# Reading a minibinder's interface with a peptidylprolyl isomerase

The surface this binder covers has two neighbouring parts. One is a patch of greasy and aromatic side chains bordered by charges, where the binder lays its first helix. The other is the exposed edge of a beta strand, which pairs with a strand of the binder. The target is a peptidylprolyl isomerase from Burkholderiales, possibly just one domain of it, and the minibinder is 65 residues long.

Target sequence: MLIAPPCVVTLTWTLTDAQNRPIDALDTPTEFLFGGSDLLAGIEDALAGQAAGFETRVQLEPEQAFGDYHPELVCFEPRSLFPDELEVGLAFEGLPPGHQSADMPADAIYVVTEIYPEHVVLDGNHPLAGMALRIALKVVDVRAATDEEAEAGTVGAAAVSVLRGRDGDAPLH

Starting binder: QRRSRARRRLSLRRRLTYLELRRQARRYVGFIGGEWVFIDFDRLSDDEAIEAIAAFRERRRAARR

Predicted starting complex, target first:
């Protein structure tokens, strides 16, 4: 079966930065939706029209990966908003309640970079912002996407709706 | 067609995000239910850390109602 949207590809990979520093090694064959939200565009471009057994090595520039670094995503917040247990390198899910910074992404991860007596400096950039990525890919399998997977745009989202039992709720139909 | 088994899996973007976060940060913190909740990466494998962050974010989203 040739890779075309929508389908499910089973992949393994190794992933480094441009200096060959390890980022990820996915050794267990894992399913991803092709043509949805599961994969980076640069990876989909490399896999389009290929089949099981295909292997490739690609380098993705920041524009094809996680984008450029943005200095405006560095912010300052009052120390009092944070727990007493605070250290450089803590990663916060969003900014704390009462944060003063405006126009900061609500769903970003903010890493503490500096701590002052009355202020904390946080960096809301993606951890891989500004980085080129090197990836060695292997296509282990290709299968058709289910209607649920194609509709959801991911192989993971279909699992959540199963518990509603709409197609398994026989008494009402 | 046979119904596929329920699978809880992250997109490539989220997987790489959480792995790099684990590498750069020591602990992950969120404010849930009026309390600070910590995840310590030191004792977790890569897969365990990914699952912990994903579960944590799901809990936080649910608690914000």
């Amino acid at each position: 079966m040739l890779i075309a949207p929508p389908c499910v590809v089973t992949l393994t990979w190794t992933l480094t930065d441009a200096q060959n520093r390890p980022i990820d090694a996915l050794d267990t064959p894992t399913e991803f939706l092709f043509g949805g939200s599961d994969l980076l565009a640069g990876i989909e471009d490399a896999l389009a029209g290929q089949a099981a057994g295909f292997e490739t090595r690609v380098q993705l520039e920041p524009e094809q990966a996680f984008g450029d670094y943005h200095p405006e995503l560095v912010c300052f917040e009052p120390r009092s908003l944070f727990p007493d247990e605070l250290e450089v390198g803590l990663a916060f899910e969003g900014l704390p309640p009462g944060h003063q910074s405006a126009d900061m992404p609500a769903d970003a991860i903010y890493v503490v970079t500096e701590i002052y007596p009355e202020h904390v400096v946080l960096d809301g950039n993606h951890p891989l912002a500004g980085m080129a990525l090197r990836i060695a890919l292997k296509v282990v399998d290709v299968r058709a996407a289910t209607d649920e997977e194609a509709e959801a745009g991911t192989v993971g989202a279909a699992a959540v709706s199963v518990l509603r039992g709409r197609d398994g709720d026989a008494p009402l139909h | 067609q046979r119904r596929s088994r329920a699978r809880r899996r992250l997109s490539l973007r989220r997987r790489l995000t959480y792995l790099e976060l684990r590498r750069q940060a020591r602990r992950y913190v969120g404010f849930i239910g009026g309390e600070w909740v910590f995840i310590d990466f030191d004792r977790l494998s890569d897969d365990e850390a990914i699952e912990a962050i994903a579960a944590f974010r799901e809990r936080r989203r649910a608690a914000r109602r």

Nothing here has been tested at the bench: the structures and all changes in binding are computed predictions. Each design makes one replacement in the binder and is compared with the best design so far.

## 1. L21Y

Leu21, in the binder's first helix, rests against the target's Ala91 and Ile109. For the L21Y variant, the predicted strength of binding shrinks.

Tyrosine keeps Ile109, leaves Ala91 and reaches the target's Val111 and Pro127. The binder shifts, and its Arg61 forms a salt bridge with the target's Asp169. The ring may be too bulky to fit without moving everything else. Leucine stays.

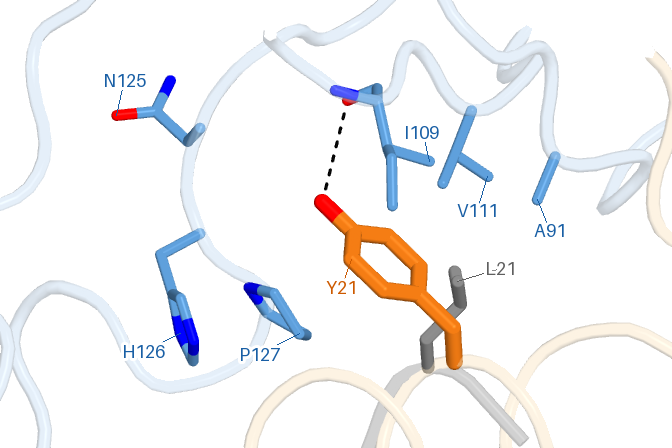
L21Y near the target's Ala91, Ile109, Val111 and Pro127, with the old side chain gray, the new one orange and target residues blue. Throughout, dashed lines are the polar contacts of just the one model drawn; the description keeps to bonds found in a majority of the models.

## 2. E20D

Next door, the binder's Glu20 makes a salt bridge with the target's Arg21 and lies against Pro127 and Leu128. Grafting E20D onto the best design so far greatly loosens its predicted grip.

The complex cannot be placed with confidence, so there are no new contacts to trust. Aspartate has the same charge but is one carbon shorter, which suggests that reach matters. Glutamate stays.

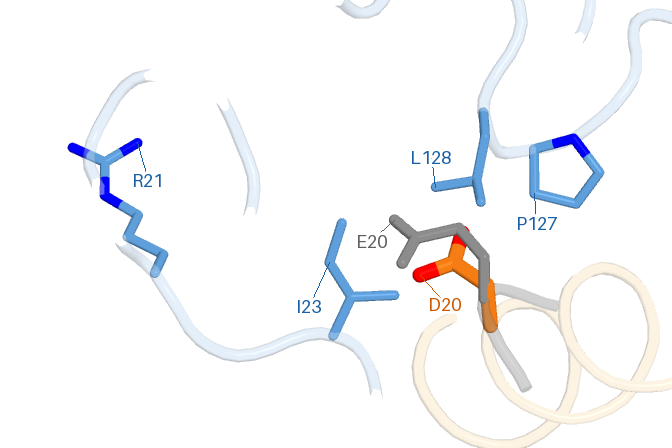
E20D with the target's Arg21, Ile23, Pro127 and Leu128.

## 3. R64H

Arg64, near the end of the binder's second helix, pairs with the target's Asp107. Think of R64H as a roughly neutral replacement for predicted binding.

Histidine makes no lasting contact with the target. A salt bridge at the rim competes with water and may have been worth little. The replacement is not kept.

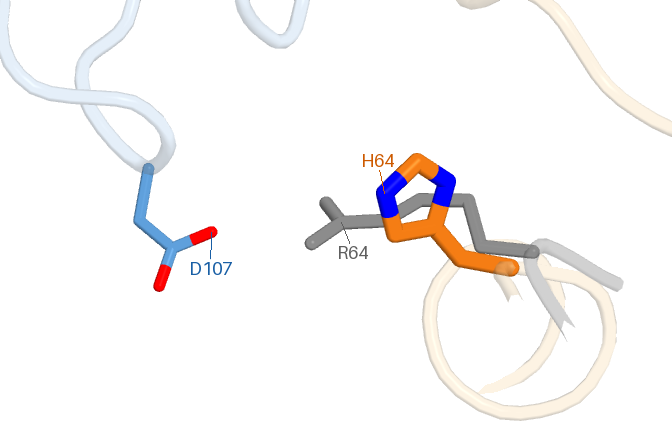
R64H with the target's Asp107.

## 4. R13V

In the first helix, Arg13 leans on the target's Leu40 and Phe66 and hydrogen-bonds to the backbone of Ala65. The R13V variant shows essentially unchanged binding in the model.

Valine retains both greasy contacts but loses the hydrogen bond, and the binder's Arg9 slips off the target's Thr30. Nonpolar contact may be most of this position's job. Arginine remains.

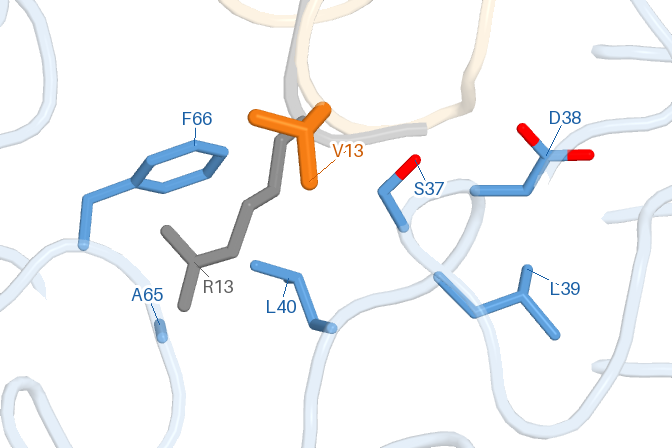
R13V with the target's Leu40, Ala65 and Phe66.

## 5. R14T

Arg14 belongs to the same helix but has no consistent contact with the target. The R14T variant is predicted to perform better against the target than the best design so far.

Threonine has no lasting contact either, and the binder's Arg9 again loses the target's Thr30. The contacts don't explain the gain. R14T is carried forward.

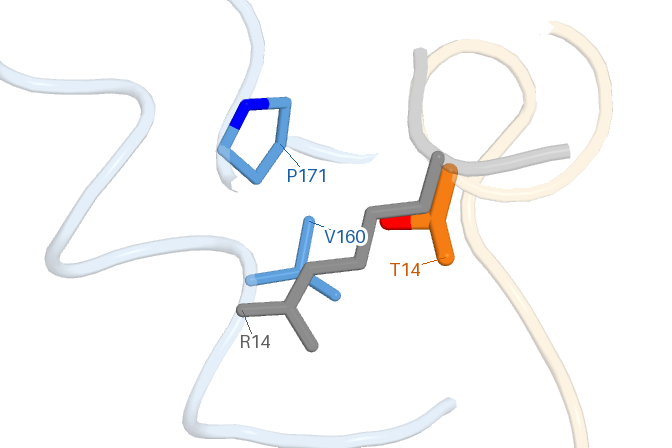
R14T with the target's Val160 and Pro171.

## 6. R27I

Arg27, on the binder's first strand, forms salt bridges with the target's Glu85 and Glu87, touches Leu90 and pairs backbones with Ala91. With R27I in place, the model suggests the binder plausibly binds worse.

Isoleucine preserves the backbone pairing and the Leu90 contact, but cannot engage the glutamates. The binder's Tyr28 also loses the target's Ala91, and its Arg64 loses Asp107. This acidic spot probably favors a long, positive side chain, and arginine stays.

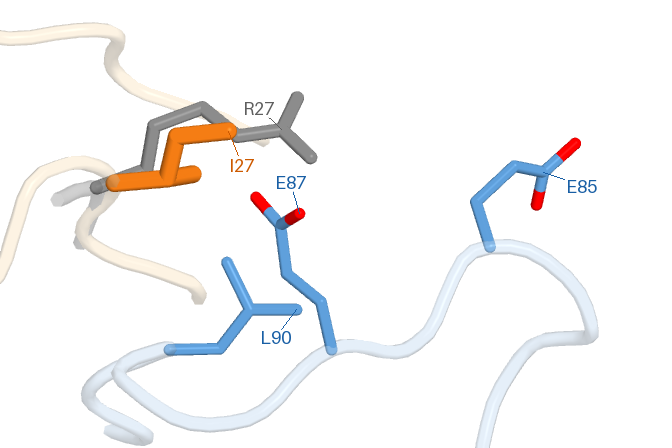
R27I with the target's Glu85, Glu87 and Leu90.

## 7. L21I

In the best design so far, the binder's Leu21 touches only the target's Ile109. For the L21I variant, the computed strength of binding holds about steady.

Isoleucine makes the same contact. Set beside the tyrosine result, this suggests that size matters more here than where the side chain branches. Leucine is retained.

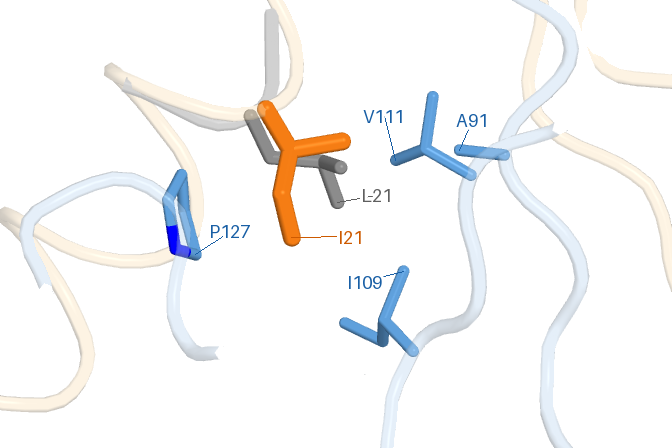
L21I with the target's Ala91, Ile109, Val111 and Pro127.

## 8. L16Y

Leu16, in the first helix, nestles against the target's Leu15, Asp24 and Phe66. Putting L16Y into the best design so far sharply weakens its modelled hold on the target.

No reliable arrangement of the complex emerges. A rigid ring with a polar tip may simply not fit the largely greasy space that leucine fills. The replacement is dropped.

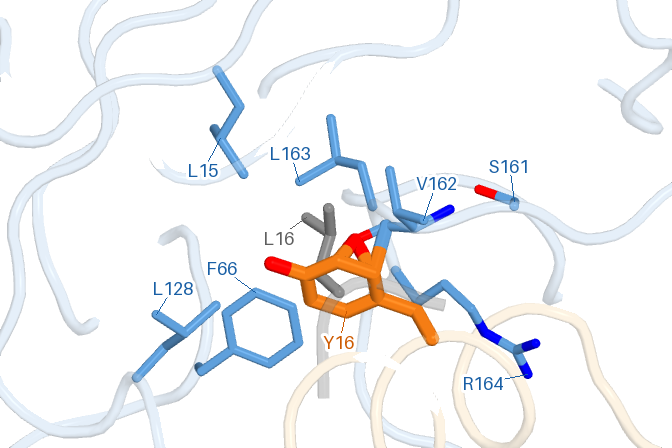
L16Y with the target's Leu15, Phe66 and Leu128.

## 9. V29A

Val29, on the binder's first strand, pairs backbones with the target's Ala91 and Glu93 and touches Leu90 and Phe92. V29A counts as an upgrade to predicted binding.

Alanine keeps the backbone hydrogen bonds and the Phe92 contact while giving up Leu90. Valine usually suits strands better, but a smaller side chain might let these strands settle together more comfortably. V29A joins R14T in the best design so far.

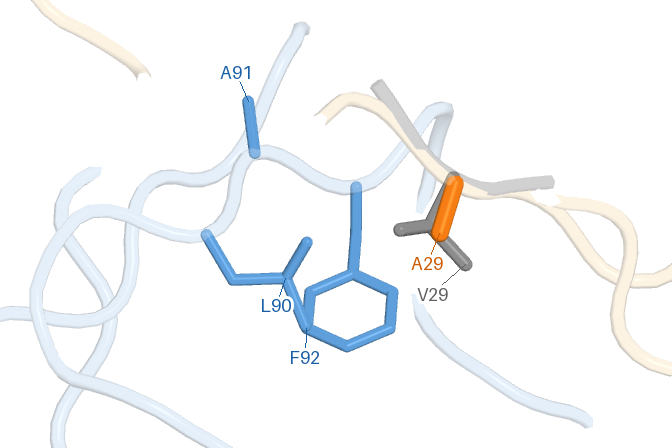
V29A with the target's Leu90, Ala91 and Phe92.

## 10. R9Y

Arg9, in the loop before the first helix, now forms a salt bridge with the target's Glu31 and touches Gly156. The R9Y variant shows much the same predicted binding.

Tyrosine hydrogen-bonds to the target's Asp38 and the backbone of Glu31, and lies against Val155 and Gly156. These contacts may merely offset the lost salt bridge, or the loop may contribute little either way. Arginine stays.

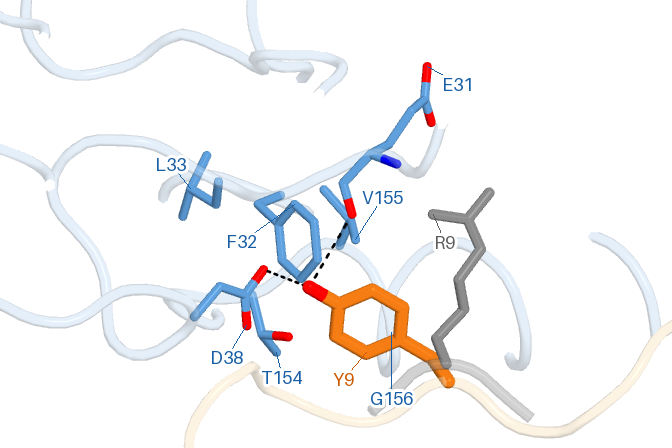
R9Y with the target's Glu31, Asp38, Val155 and Gly156.

## 11. L19F

Leu19, in the first helix, lies against the target's Asp24. In the model, the L19F variant performs worse than the best design so far.

Phenylalanine also touches Asp24, and the binder's Leu12 picks up the target's Phe32. No lost contact accounts for the drop, though a larger side chain may sit awkwardly here. Leucine is kept.

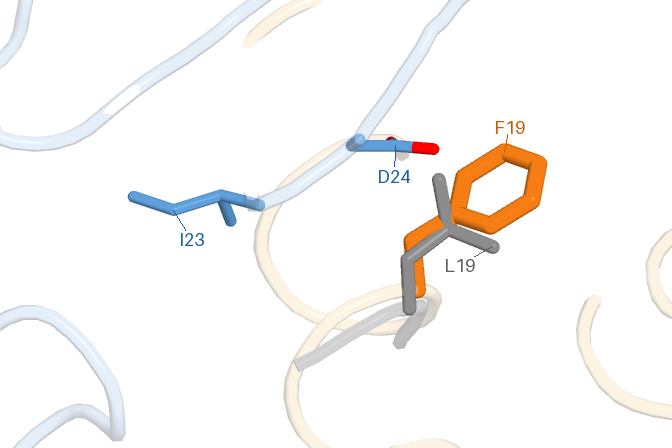
L19F with the target's Ile23 and Asp24.

## 12. L16Y

This replacement now meets a binder carrying R14T+V29A, whose Leu16 still touches the target's Leu15, Asp24 and Phe66. With L16Y in place, the binder is expected to bind far worse.

This time there are contacts to inspect. Tyrosine holds on to Asp24 but loses Leu15 and Phe66, while the binder's Leu21 regains the target's Ala91. The ring apparently cannot settle against leucine's greasy partners, and it is dropped again.

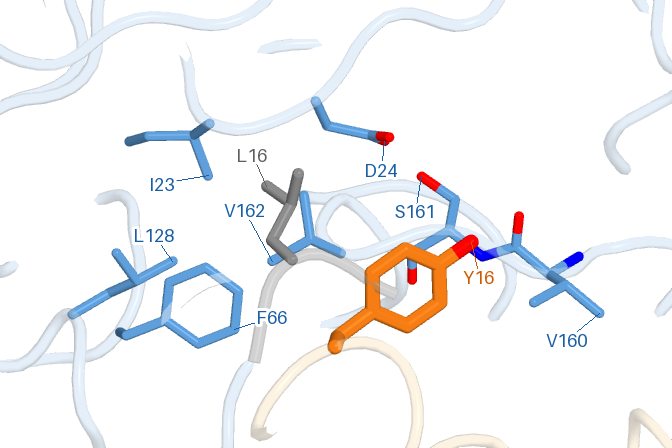
L16Y with the target's Asp24, Phe66 and Leu128.

## 13. E20Q

The binder's Glu20 still pairs with the target's Arg21 and rests on Pro127 and Leu128. For the E20Q variant, predicted binding strength stays about level.

Glutamine loses the salt bridge but keeps both nonpolar partners. The binder's Thr17 also gains contact with the target's Pro127, and its Arg27 with Glu85. Aspartate preserved the charge and fared far worse, so length appears to matter more than charge here. Glutamate remains.

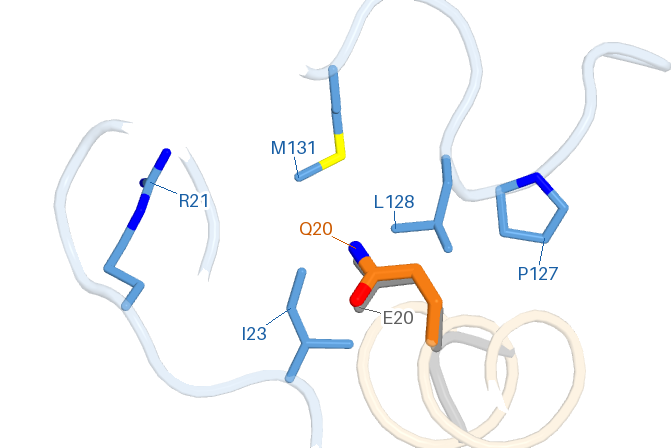
E20Q with the target's Arg21, Pro127 and Leu128.

## 14. L12I

At the start of the first helix, Leu12 sits among the target's Trp13, Leu39, Leu40 and Ile43, and makes a backbone hydrogen bond with Asp38. Introducing L12I leaves the modelled grip more or less as it was.

Isoleucine loses only Ile43. This greasy cluster seems to accept either shape of a medium-sized nonpolar side chain. The replacement is not adopted.

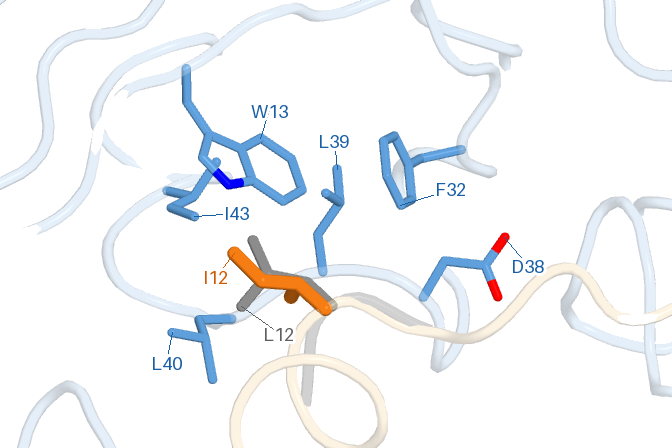
L12I with the target's Trp13, Asp38, Leu39, Leu40 and Ile43.

## 15. Y28K

Tyr28, on the binder's first strand, covers the target's Ala91, Glu93 and Ile109 and hydrogen-bonds to Glu93. Think of Y28K as a large downgrade to predicted binding.

Lysine forms a salt bridge with Glu93 but abandons Ala91 and Ile109. A thin, flexible chain probably cannot replace the ring's broad cover of nonpolar surface, even with a matching charge. Tyrosine stays.

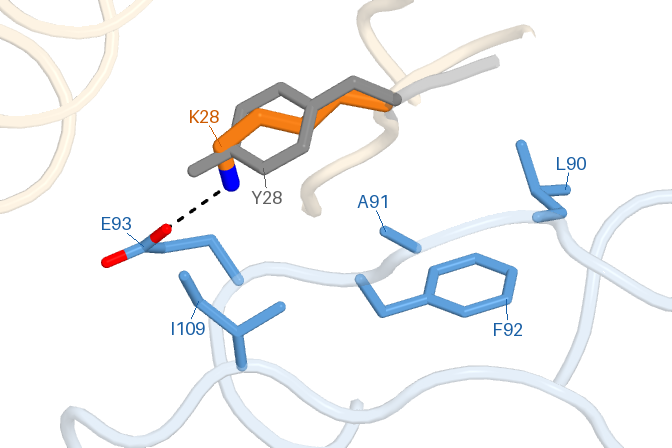
Y28K with the target's Ala91, Glu93 and Ile109.

## 16. F31L

Farther along that strand, Phe31 rests on the target's Pro97. The F31L variant shows better binding in the prediction.

Leucine touches the same proline, while the binder's Arg57 loses its hydrogen bond to the backbone of the target's Asp107. A smaller greasy side chain may fit more easily, but the contacts offer no clear explanation. F31L is carried forward with R14T+V29A.

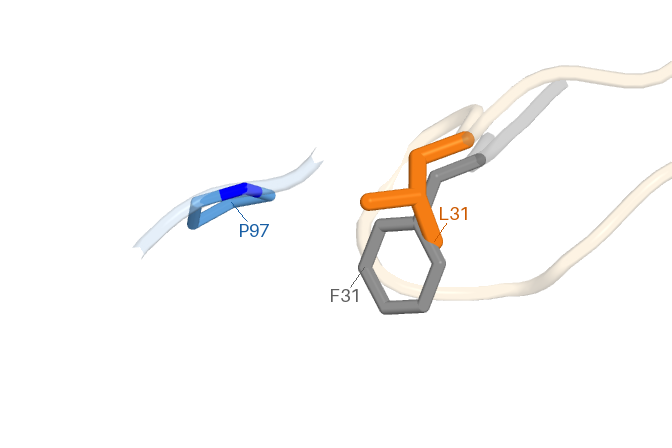
F31L with the target's Pro97.

## 17. L19R

The binder's Leu19 still has the target's Asp24 as its partner. Against the target, the L19R variant is computed to fall short of the best design so far.

Arginine keeps that contact and adds a salt bridge to it. Elsewhere, the binder's Leu21 gains the target's Pro127, and its Arg23 loses contact with the target's Arg21. Both larger replacements at position 19 fare worse, hinting that compactness counts for more than charge pairing. Leucine stays.

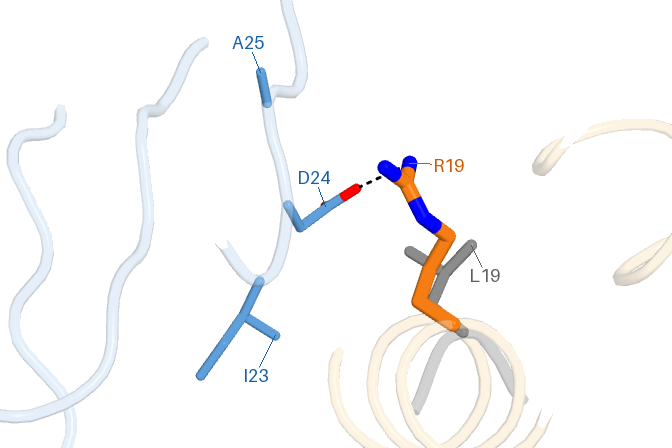
L19R with the target's Ile23, Asp24 and Ala25.

## 18. R7A

Arg7, in the binder's opening loop, has no settled partner on the target. With R7A in place, the model suggests the binder binds about the same.

Alanine finds no partner either, so this side chain probably contributes little. The binder's Arg23 leaves the target's Arg21 and its Arg26 loses a backbone hydrogen bond with Gly89, at no evident net cost. R7A is not kept.

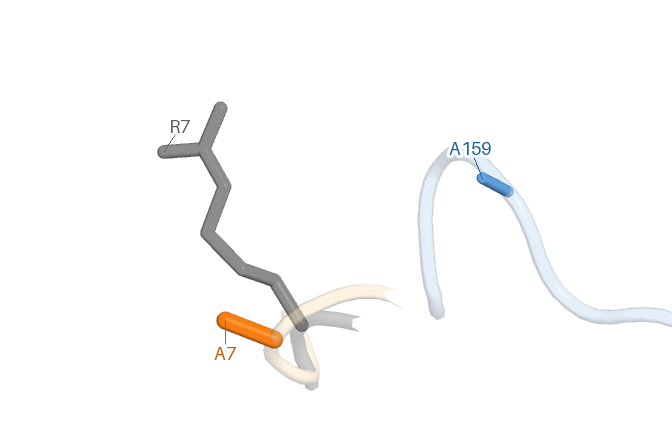
R7A with the target's Ala159.

## 19. A6R

Ala6, in the same loop, also lacks a regular contact with the target. For the A6R variant, the predicted strength of binding persists.

Arginine makes no lasting contact, although the binder's Arg9 now touches the target's Val155 and its Arg15 rests against Asp24. An extra charge without a partner seems to offer little. Alanine remains.

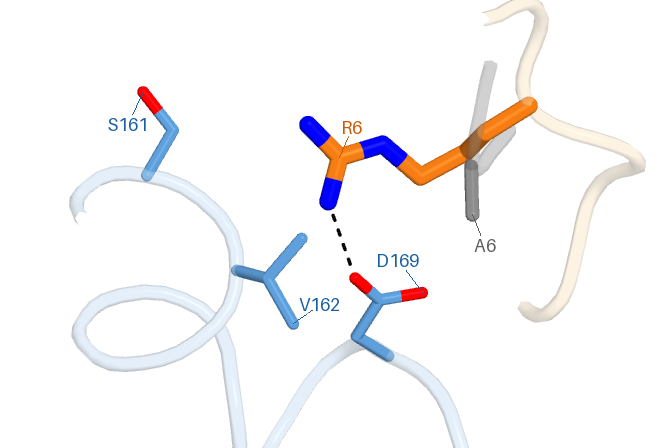
A6R with the target's Ser161, Val162 and Asp169, the old binder laid onto the new pose.

## What this target wants

The best design overall carries R14T+V29A+F31L. It is predicted to bind far better than the starting binder, with a confidently modelled interface.

Final binder: QRRSRARRRLSLRTRLTYLELRRQARRYAGLIGGEWVFIDFDRLSDDEAIEAIAAFRERRRAARR

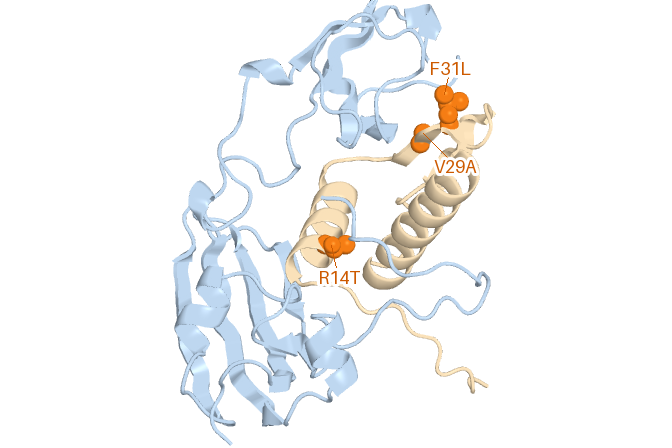
The whole final complex, with the target pale blue, the binder pale orange and side chains that differ from the start as orange spheres.

Along the binder's first helix, the predictions favor medium-sized nonpolar side chains: leucine or isoleucine at 12 and 21, and leucine at 16 and 19. Position 20 appears to need the length of glutamate or glutamine to lie against the target's Pro127 and Leu128. Threonine is favored over arginine at 14, for reasons that remain unclear.

On the binder's first strand, the predictions favor Arg27 facing the target's Glu85 and Glu87, and Tyr28 covering its Ala91 and Ile109. They also favor a small alanine at 29, where the backbones pair, and leucine at 31 against the target's Pro97. The binder's Thr17, Gln24, Trp36 and Arg57 contact the target too, but were never varied.

The predictions argue against rings at binder positions 16, 19 and 21, a shortened side chain at 20, and losing the arginine at 27. They also warn against choosing a replacement for its salt bridge alone: Lys28 and Arg19 each gain one, and both lower predicted binding.